Scientist: The target is a DUF3088 domain-containing protein from Pseudomonadota, with this sequence: MGKDVLFLLAPGFEDGPGTSWFCPYCIKVEGLLACFPAVAECVEVRRIGFAKPRRELVALLGEQAQACPVIVLADAHAAHPAARRSTATGRAYIADSDAILAYLAESCGTPRPHF

The starting design is a minibinder: GSELYRELLERIANLSPLLQELAKVYYRRYERQGVFKKGMSLEEKIEIIDYLIKRAVENAKEENPFNFY

Modelled complex:
């Protein structure tokens, strides 16, 4: 894998009859992308549907690790200290929207999140 | 309110403790977010209850079953 792949839930998803939602953690990362569009050249951004199975994530991380937002790390970044390992595939990823913001600032050169 | 929650409890009574807890957490989230509107029929509310149980089964397979995203 040559680039990190950032998975976000597309807003306006149904979760229950007659409902419409967005993921507030994905929207936080979307805010970064909106303010610093160069991030989308630095990583591959994939916006996916809410319904499981989330096939691309299952292929990369296994059935047990489908939560979004998540960034699946390129091989060159797999040793990053914030990375977790999929128990199913061994692939490195960063979960948690705050950790993703911090990683993108480091990896893609955005301003740092003011935690 | 309490009538709908009783319907939930009846439907999950024979499921595992994990599935019961997940369904209750989902119910409380939807209740707090105003999903069960006053004007909904009982039938419409039950449809949402059945959906929440299905979602609990799906989430139980996850590494963190209580992460709903």
């Amino acid at each position: 894998m040559g680039k990190d792949v950032l998975f976000l839930l597309a807003p306006g998803f149904e979760d229950g009859p007659g409902t419409s939602w967005f993921c507030p953690y994905c929207i936080k990362v979307e805010g970064l992308l909106a303010c610093f569009p160069a991030v989308a050249e630095c990583v591959e951004v994939r916006r996916i549907g809410f319904a499981k199975p989330r096939r691309e994530l299952v292929a990369l991380l296994g059935e047990q690790a489908q939560a979004c937002p998540v960034i699946v790390l390129a091989d060159a970044h797999a040793a990053h200290p914030a990375a977790r390992r999929s128990t199913a595939t061994g692939r490195a990823y960063i979960a948690d929207s705050d950790a993703i913001l911090a990683y993108l600032a480091e990896s893609c050169g955005t301003p740092r999140p003011h935690f | 309110g309490s009538e709908l929650y009783r319907e939930l409890l009846e439907r999950i009574a024979n499921l595992s403790p994990l599935l019961q807890e997940l369904a209750k957490v989902y119910y409380r989230r939807y209740e707090r977010q105003g999903v069960f509107k006053k004007g909904m029929s009982l039938e419409e509310k039950i449809e949402i209850i059945d959906y929440l149980i299905k979602r609990a089964v799906e989430n139980a397979k996850e590494e963190n079953p209580f992460n709903f995203y």

How does it sit?

Colleague: It lies mainly against the target's loops. Y30 on the binder's second helix and Y51 and R55 on its third converge on target D15, while binder Q33 and V35 rest against target W21. In the binder's tail, E62 and E63 meet target K52, Q64, Q66 and R84, and Y69 lies against a largely hydrophobic patch. All the structures and outcomes here are computed predictions, plausible but unverified by measurement.

Scientist: What does E63M do to the binder?

Colleague: It is expected to hurt. The glutamate forms a salt bridge with target R84 and a backbone hydrogen bond with target Q64. Methionine still touches Q64 but loses both bonds, suggesting that nonpolar contact is a poor replacement here.

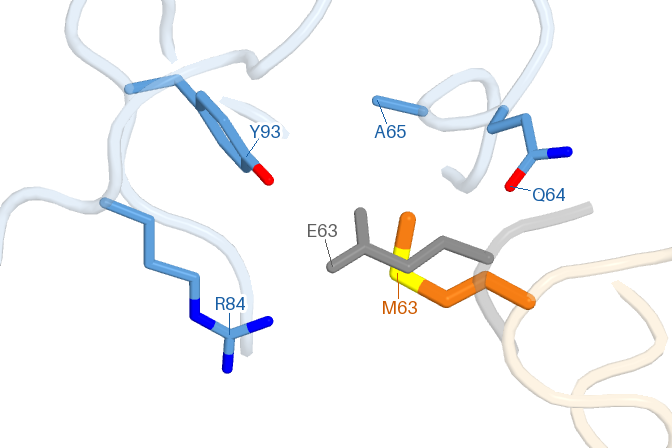
The E63M site is shown with target Q64, A65, R84 and Y93, with the old side chain gray, the new one orange and target residues blue. In every panel, a dashed line is a polar contact in that particular model; the text counts only contacts that most of the models share.

Scientist: And R55S?

Colleague: That is expected to hurt badly, and the variant has no reliable placement on the target. Arginine pairs with target D15 and lies against F50. Serine probably lacks the reach for either.

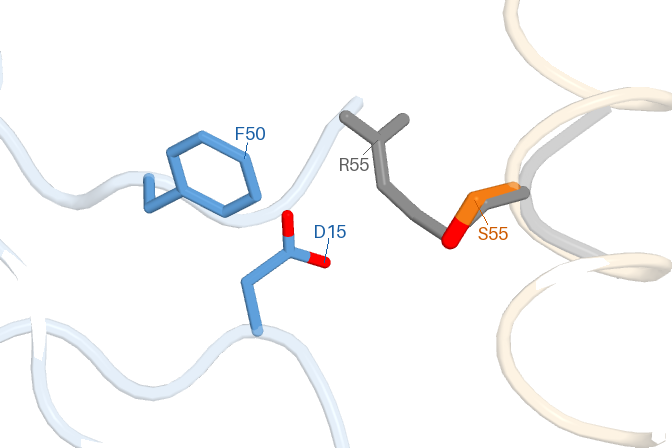
R55S is overlaid on the earlier pose beside target D15 and F50.

Scientist: What about V35I, R55A and E62L together?

Colleague: This variant is expected to be a much weaker binder, with no dependable pose. It alters the contact with target W21 and removes the charges that pair with target D15 and K52. Losing the arginine could be enough, but the effects cannot be separated.

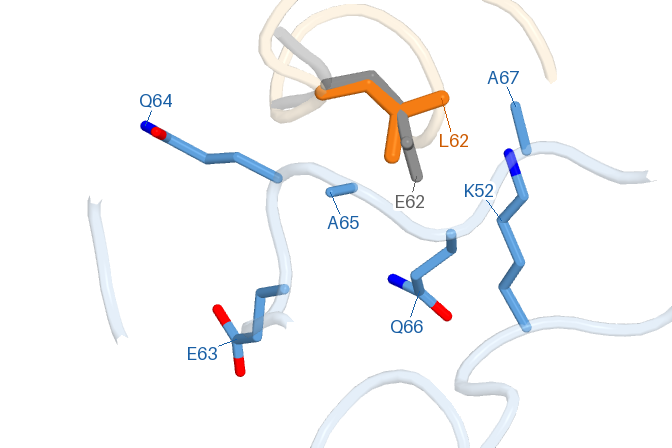
E62L is overlaid on the earlier pose near target K52, Q64 and Q66.

Scientist: How does Y51F fare?

Colleague: It is expected to hurt severely, leaving the binder's position uncertain. Tyrosine sits against target D15 and G16 and hydrogen-bonds to D15. Phenylalanine lacks only the hydroxyl, so that bond appears central.

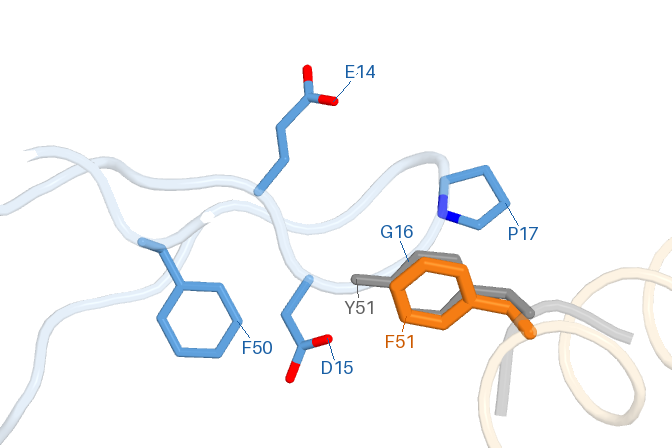
Y51F appears with target D15, G16, P17 and F50.

Scientist: Suppose we combine Y30L, E47V and R55Y.

Colleague: A much weaker binder is expected, again without a settled pose. Binder E47 has no stable contact, but the other substitutions remove Y30's hydrogen bonds and R55's salt bridge to target D15. Disrupting that cluster is a likely cause, though no substitution is isolated.

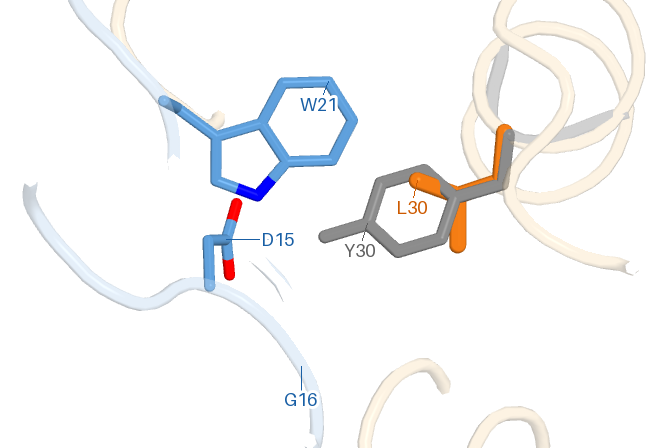
Y30L is overlaid on the earlier pose beside target D15, G16 and W21.

Scientist: What happens with E62Q?

Colleague: It is expected to help, and this variant becomes the incumbent. Glutamine gives up the salt bridge to target K52 but still lies against it and keeps the hydrogen bond to Q66's backbone. It adds contact with target Q64 and a hydrogen bond to the backbone of target E63, while binder Y30 loses its packing against D15. An amide can donate as well as accept hydrogen bonds, which may suit this stretch of backbone.

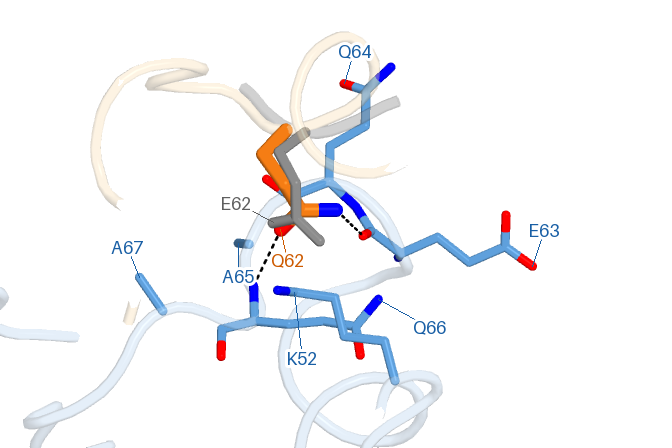
E62Q is shown among target K52, E63, Q64 and Q66.

Scientist: And L22I with Y30F?

Colleague: The pair is expected to give a stronger binder, and both are carried forward. Position 22, on the second helix, makes no lasting target contact before or after. F30 loses the tyrosine's hydrogen bonds to target D15 but packs against D15 and W21, and binder Y26 now leans on D15 too. The hydroxyl at 30 seems dispensable, although neither substitution can take sole credit.

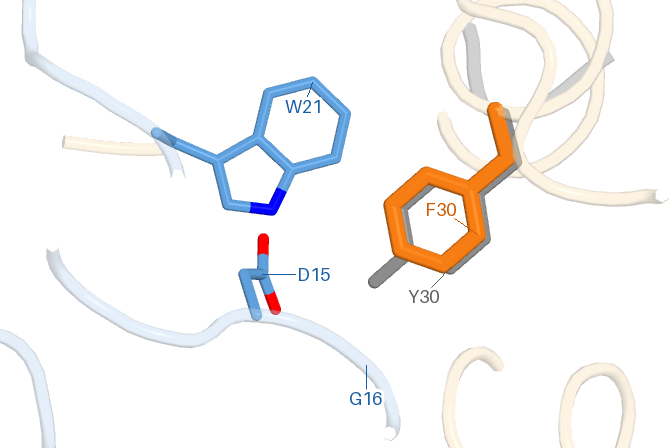
Y30F appears beside target D15, G16 and W21.

Scientist: What do V35L and Y51E do together?

Colleague: They are expected to hurt greatly, and no trustworthy pose emerges. In the incumbent, V35 touches target T19 and W21, and Y51 hydrogen-bonds to both D15 and the G16 backbone. Glutamate would remove the ring and bring negative charge toward D15, a plausible cause, while leucine's share is unknown.

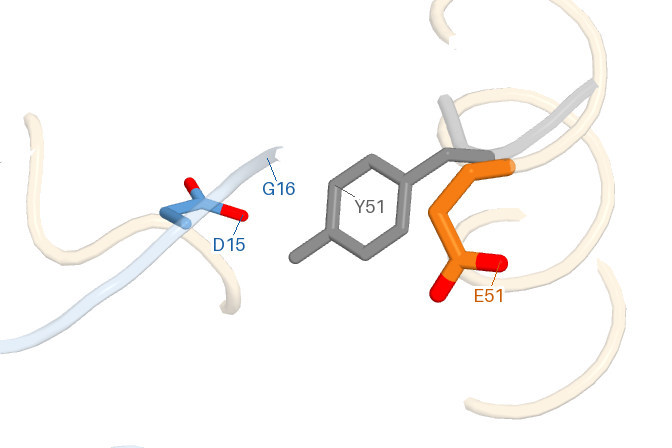
Y51E is overlaid on the earlier pose near target D15 and G16.

Scientist: How about V35A and E58H?

Colleague: That variant is expected to be a far weaker binder. Alanine loses valine's hold on target T19 and W21, and binder Y26 no longer packs against D15. Position 58, on the third helix, only grazes target K52 either way. The smaller side chain at 35 is the more visible suspect, but histidine may contribute.

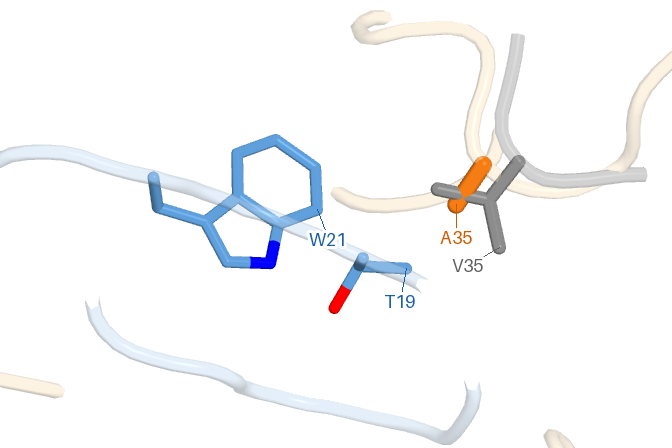
V35A is shown with target T19 and W21.

Scientist: Where does Y51N leave us?

Colleague: With what is expected to be a much weaker binder, lacking any clear placement. Asparagine can hydrogen-bond, but it is probably too short to reproduce tyrosine's bonds and packing at target D15 and G16. Taken with Y51F, this suggests that the site needs both ring and hydroxyl.

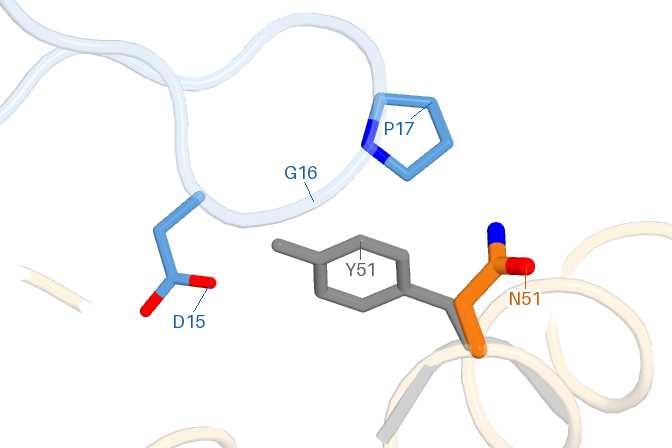
Y51N is overlaid on the earlier pose beside target D15, G16 and P17.

Scientist: What is the effect of N59E?

Colleague: It is expected to hurt considerably. This third-helix asparagine only brushes target K52, and glutamate makes no lasting contact. Elsewhere, binder Y26 loses its hydrogen bond and packing with D15, and R55 is no longer close to K52. The interface may shift, but the local contacts do not explain so large a cost.

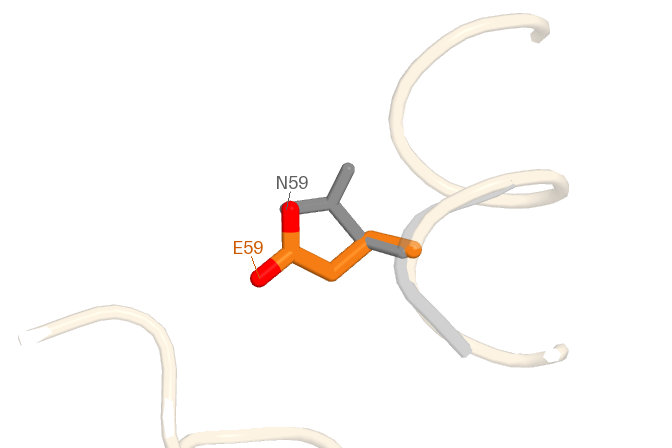
The N59E site is shown with the old binder laid onto the new pose and no target residue near enough to draw.

Scientist: And G1S, I12T and Y69N together?

Colleague: They are expected to help, making this the incumbent. Positions 1 and 12, at the chain's start and in the first helix, have no steady contact with either residue. N69 gives up tyrosine's packing against target L9, F13, P24 and Y25, but keeps contact with C23 and its backbone hydrogen bonds to R54 and C68. The ring appears unnecessary, though the contacts neither explain the gain nor show which substitution supplies it.

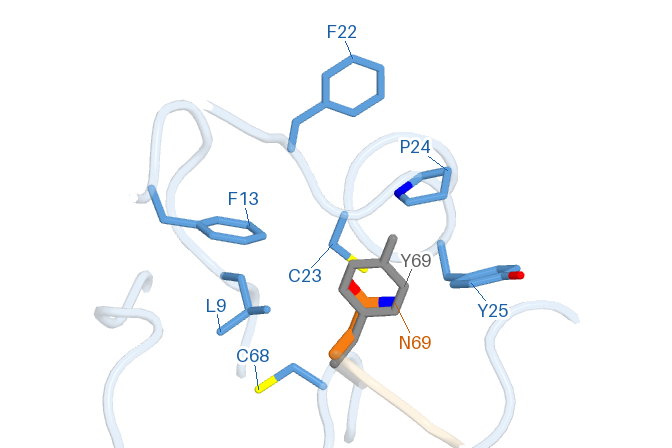
Y69N is shown with target L9, F13, C23, P24, Y25 and C68.

Scientist: What does N67M do?

Colleague: It is expected to weaken binding. The asparagine in the binder's tail skims target A67, whereas methionine finds no stable partner. Binder N69 trades contact with C23 for Y25 and gains a hydrogen bond to C68's backbone, while binder E63 loses touch with A65. The cost may come from this rearrangement of the tail.

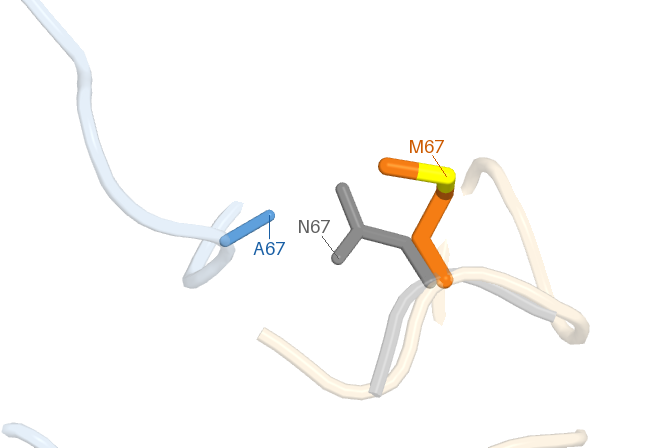
N67M appears near target A67.

Scientist: How does V35F compare?

Colleague: A weaker binder is expected. Phenylalanine touches target T19 and W21 just as valine does, but binder F30 shifts its contact from D15 to G16. The extra bulk may disturb neighboring packing without finding new partners.

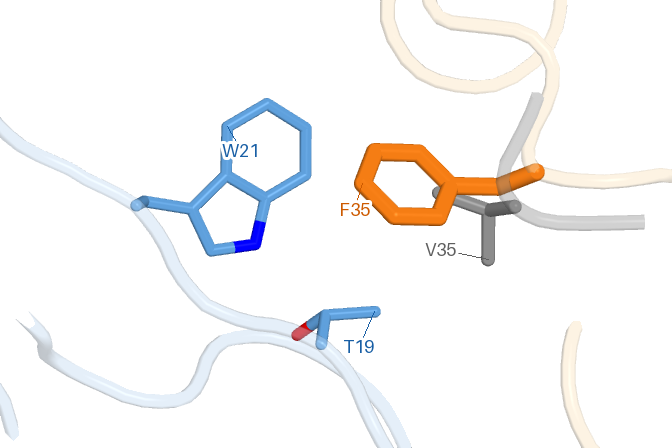
V35F is shown against target T19 and W21.

Scientist: And E63A?

Colleague: It is expected to hurt. In the incumbent, the binder's glutamate lies against target Q64 and A65 and hydrogen-bonds to Y93. Alanine keeps only the backbone bond to Q64. Along with E63M, this points to a need for both length and a polar tip.

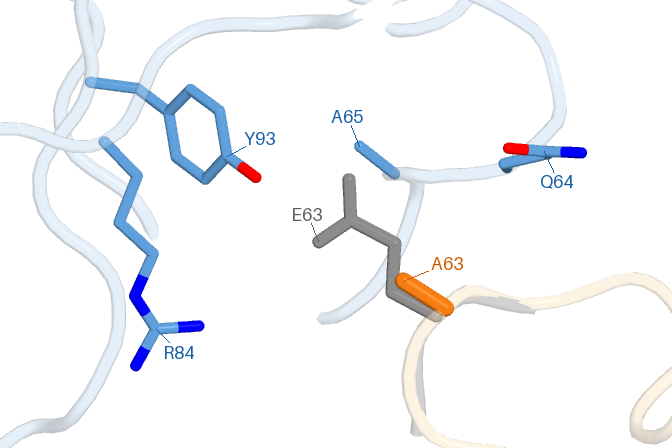
E63A appears with target Q64, A65, R84 and Y93.

Scientist: What about Y26H, F30M and Q62R?

Colleague: Together they are expected to hurt badly, and the pose becomes unreliable. They replace the tyrosine bonded to target D15, the ring against D15 and W21, and the amide bonded to the target's backbone. Arginine could also repel target K52. Any of these might contribute.

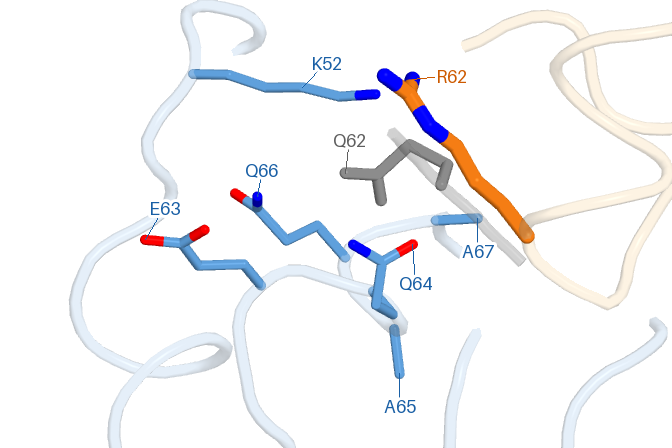
Q62R is shown among target K52, E63, Q64 and Q66.

Scientist: Suppose the substitutions are Y26W, Y51N and E63M.

Colleague: That is expected to be a far weaker binder, with no credible placement. The tyrosines that hydrogen-bond to target D15 are gone, as is the glutamate that reaches Y93. Y51N and E63M are each unfavorable alone, so this says little about tryptophan at 26.

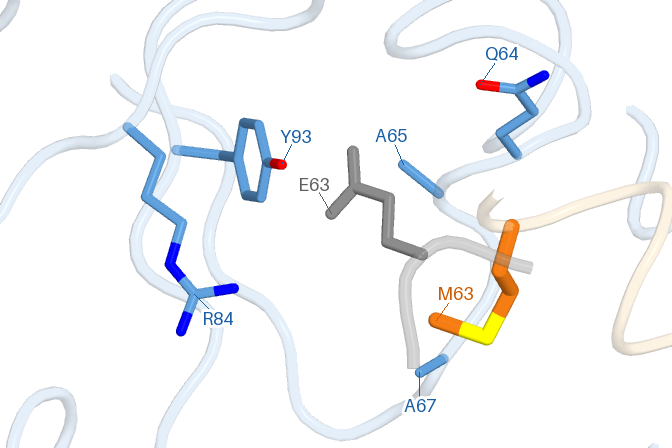
E63M is overlaid on the earlier pose near target Q64, A65, R84 and Y93.

Scientist: How do Y26R, E58Y and F68Y fare?

Colleague: They are expected to hurt substantially. R26 replaces tyrosine's hydrogen bond and packing at target D15 with a salt bridge. Y58 packs against target K52 and hydrogen-bonds to Q66, while binder Q62 loses its contacts with those same residues. Y68 in the tail remains marginal, and binder K37 gains a hydrogen bond to target G18's backbone. Y58 may displace Q62, but the combination leaves the cause open.

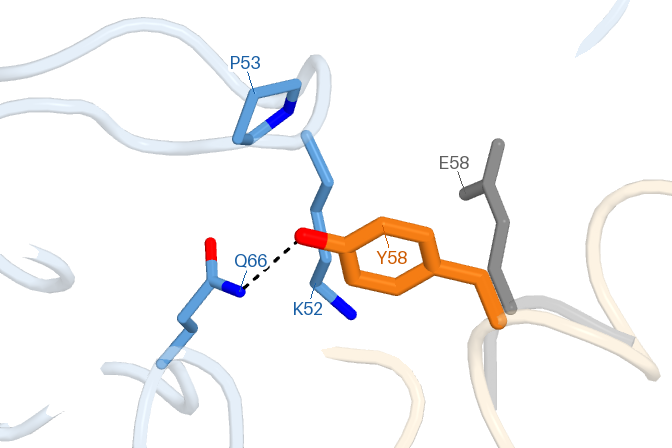
E58Y is shown with target K52, P53 and Q66.

Scientist: What happens with R55E?

Colleague: It is expected to hurt, so the incumbent stands. The salt bridge to target D15 and the contact with F50 give way to a negative charge close to D15, and binder E63 loses contact with A65. Binder R29 now pairs with D15, which may explain why the cost is smaller than for R55S, though that variant has a different parent.

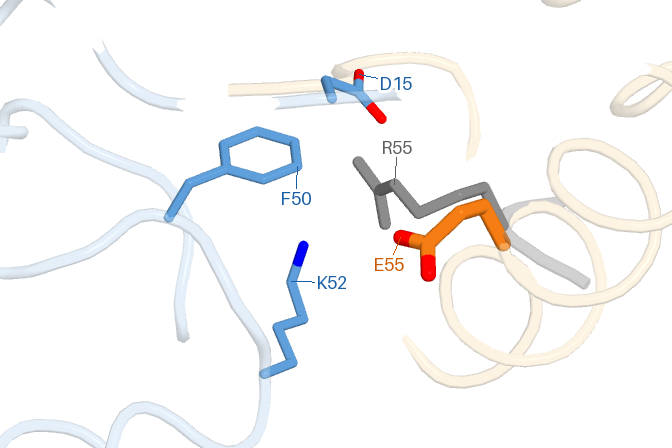
R55E appears with target D15, F50 and K52.

Scientist: Which design comes out best overall?

Colleague: The one carrying G1S, I12T, L22I, Y30F, E62Q and Y69N. It is expected to be a much stronger binder than the start, and its interface is predicted with confidence: SSELYRELLERTANLSPLLQEIAKVYYRRFERQGVFKKGMSLEEKIEIIDYLIKRAVENAKQENPFNFN

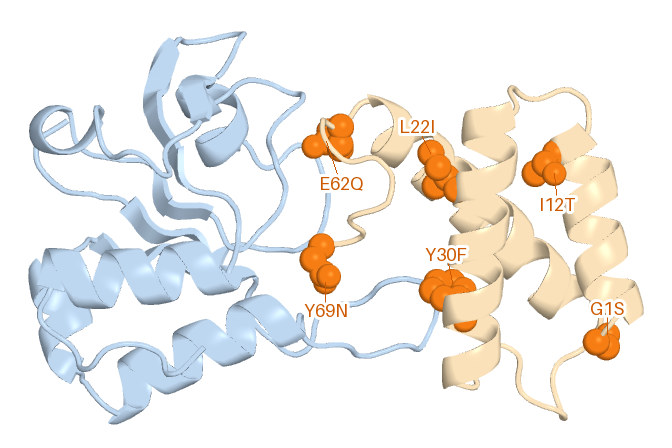
The whole final complex has the target in pale blue and the binder in pale orange, with side chains that differ from the start as orange spheres.

Scientist: So what does this target want from a binder?

Colleague: The predictions favor a cluster around target D15: tyrosine at binder position 51 for its ring and hydroxyl, and arginine at 55 for charge and reach. Y26 adds a hydrogen bond there, though it is never varied alone. Beside target W21, they favor F30, Q33 and a compact hydrophobic valine at 35. In the tail, they favor a neutral amide at 62 to bond with the target's backbone and a glutamate at 63, while position 69 holds on largely through its backbone and seems to need no ring.

They argue against losing either the ring or the hydroxyl at 51, a short or acidic side chain at 55, aromatic bulk at 35 and nonpolar residues at 63. They also favor keeping N59 and N67, where glutamate and methionine respectively are costly even though the asparagines hardly reach the target.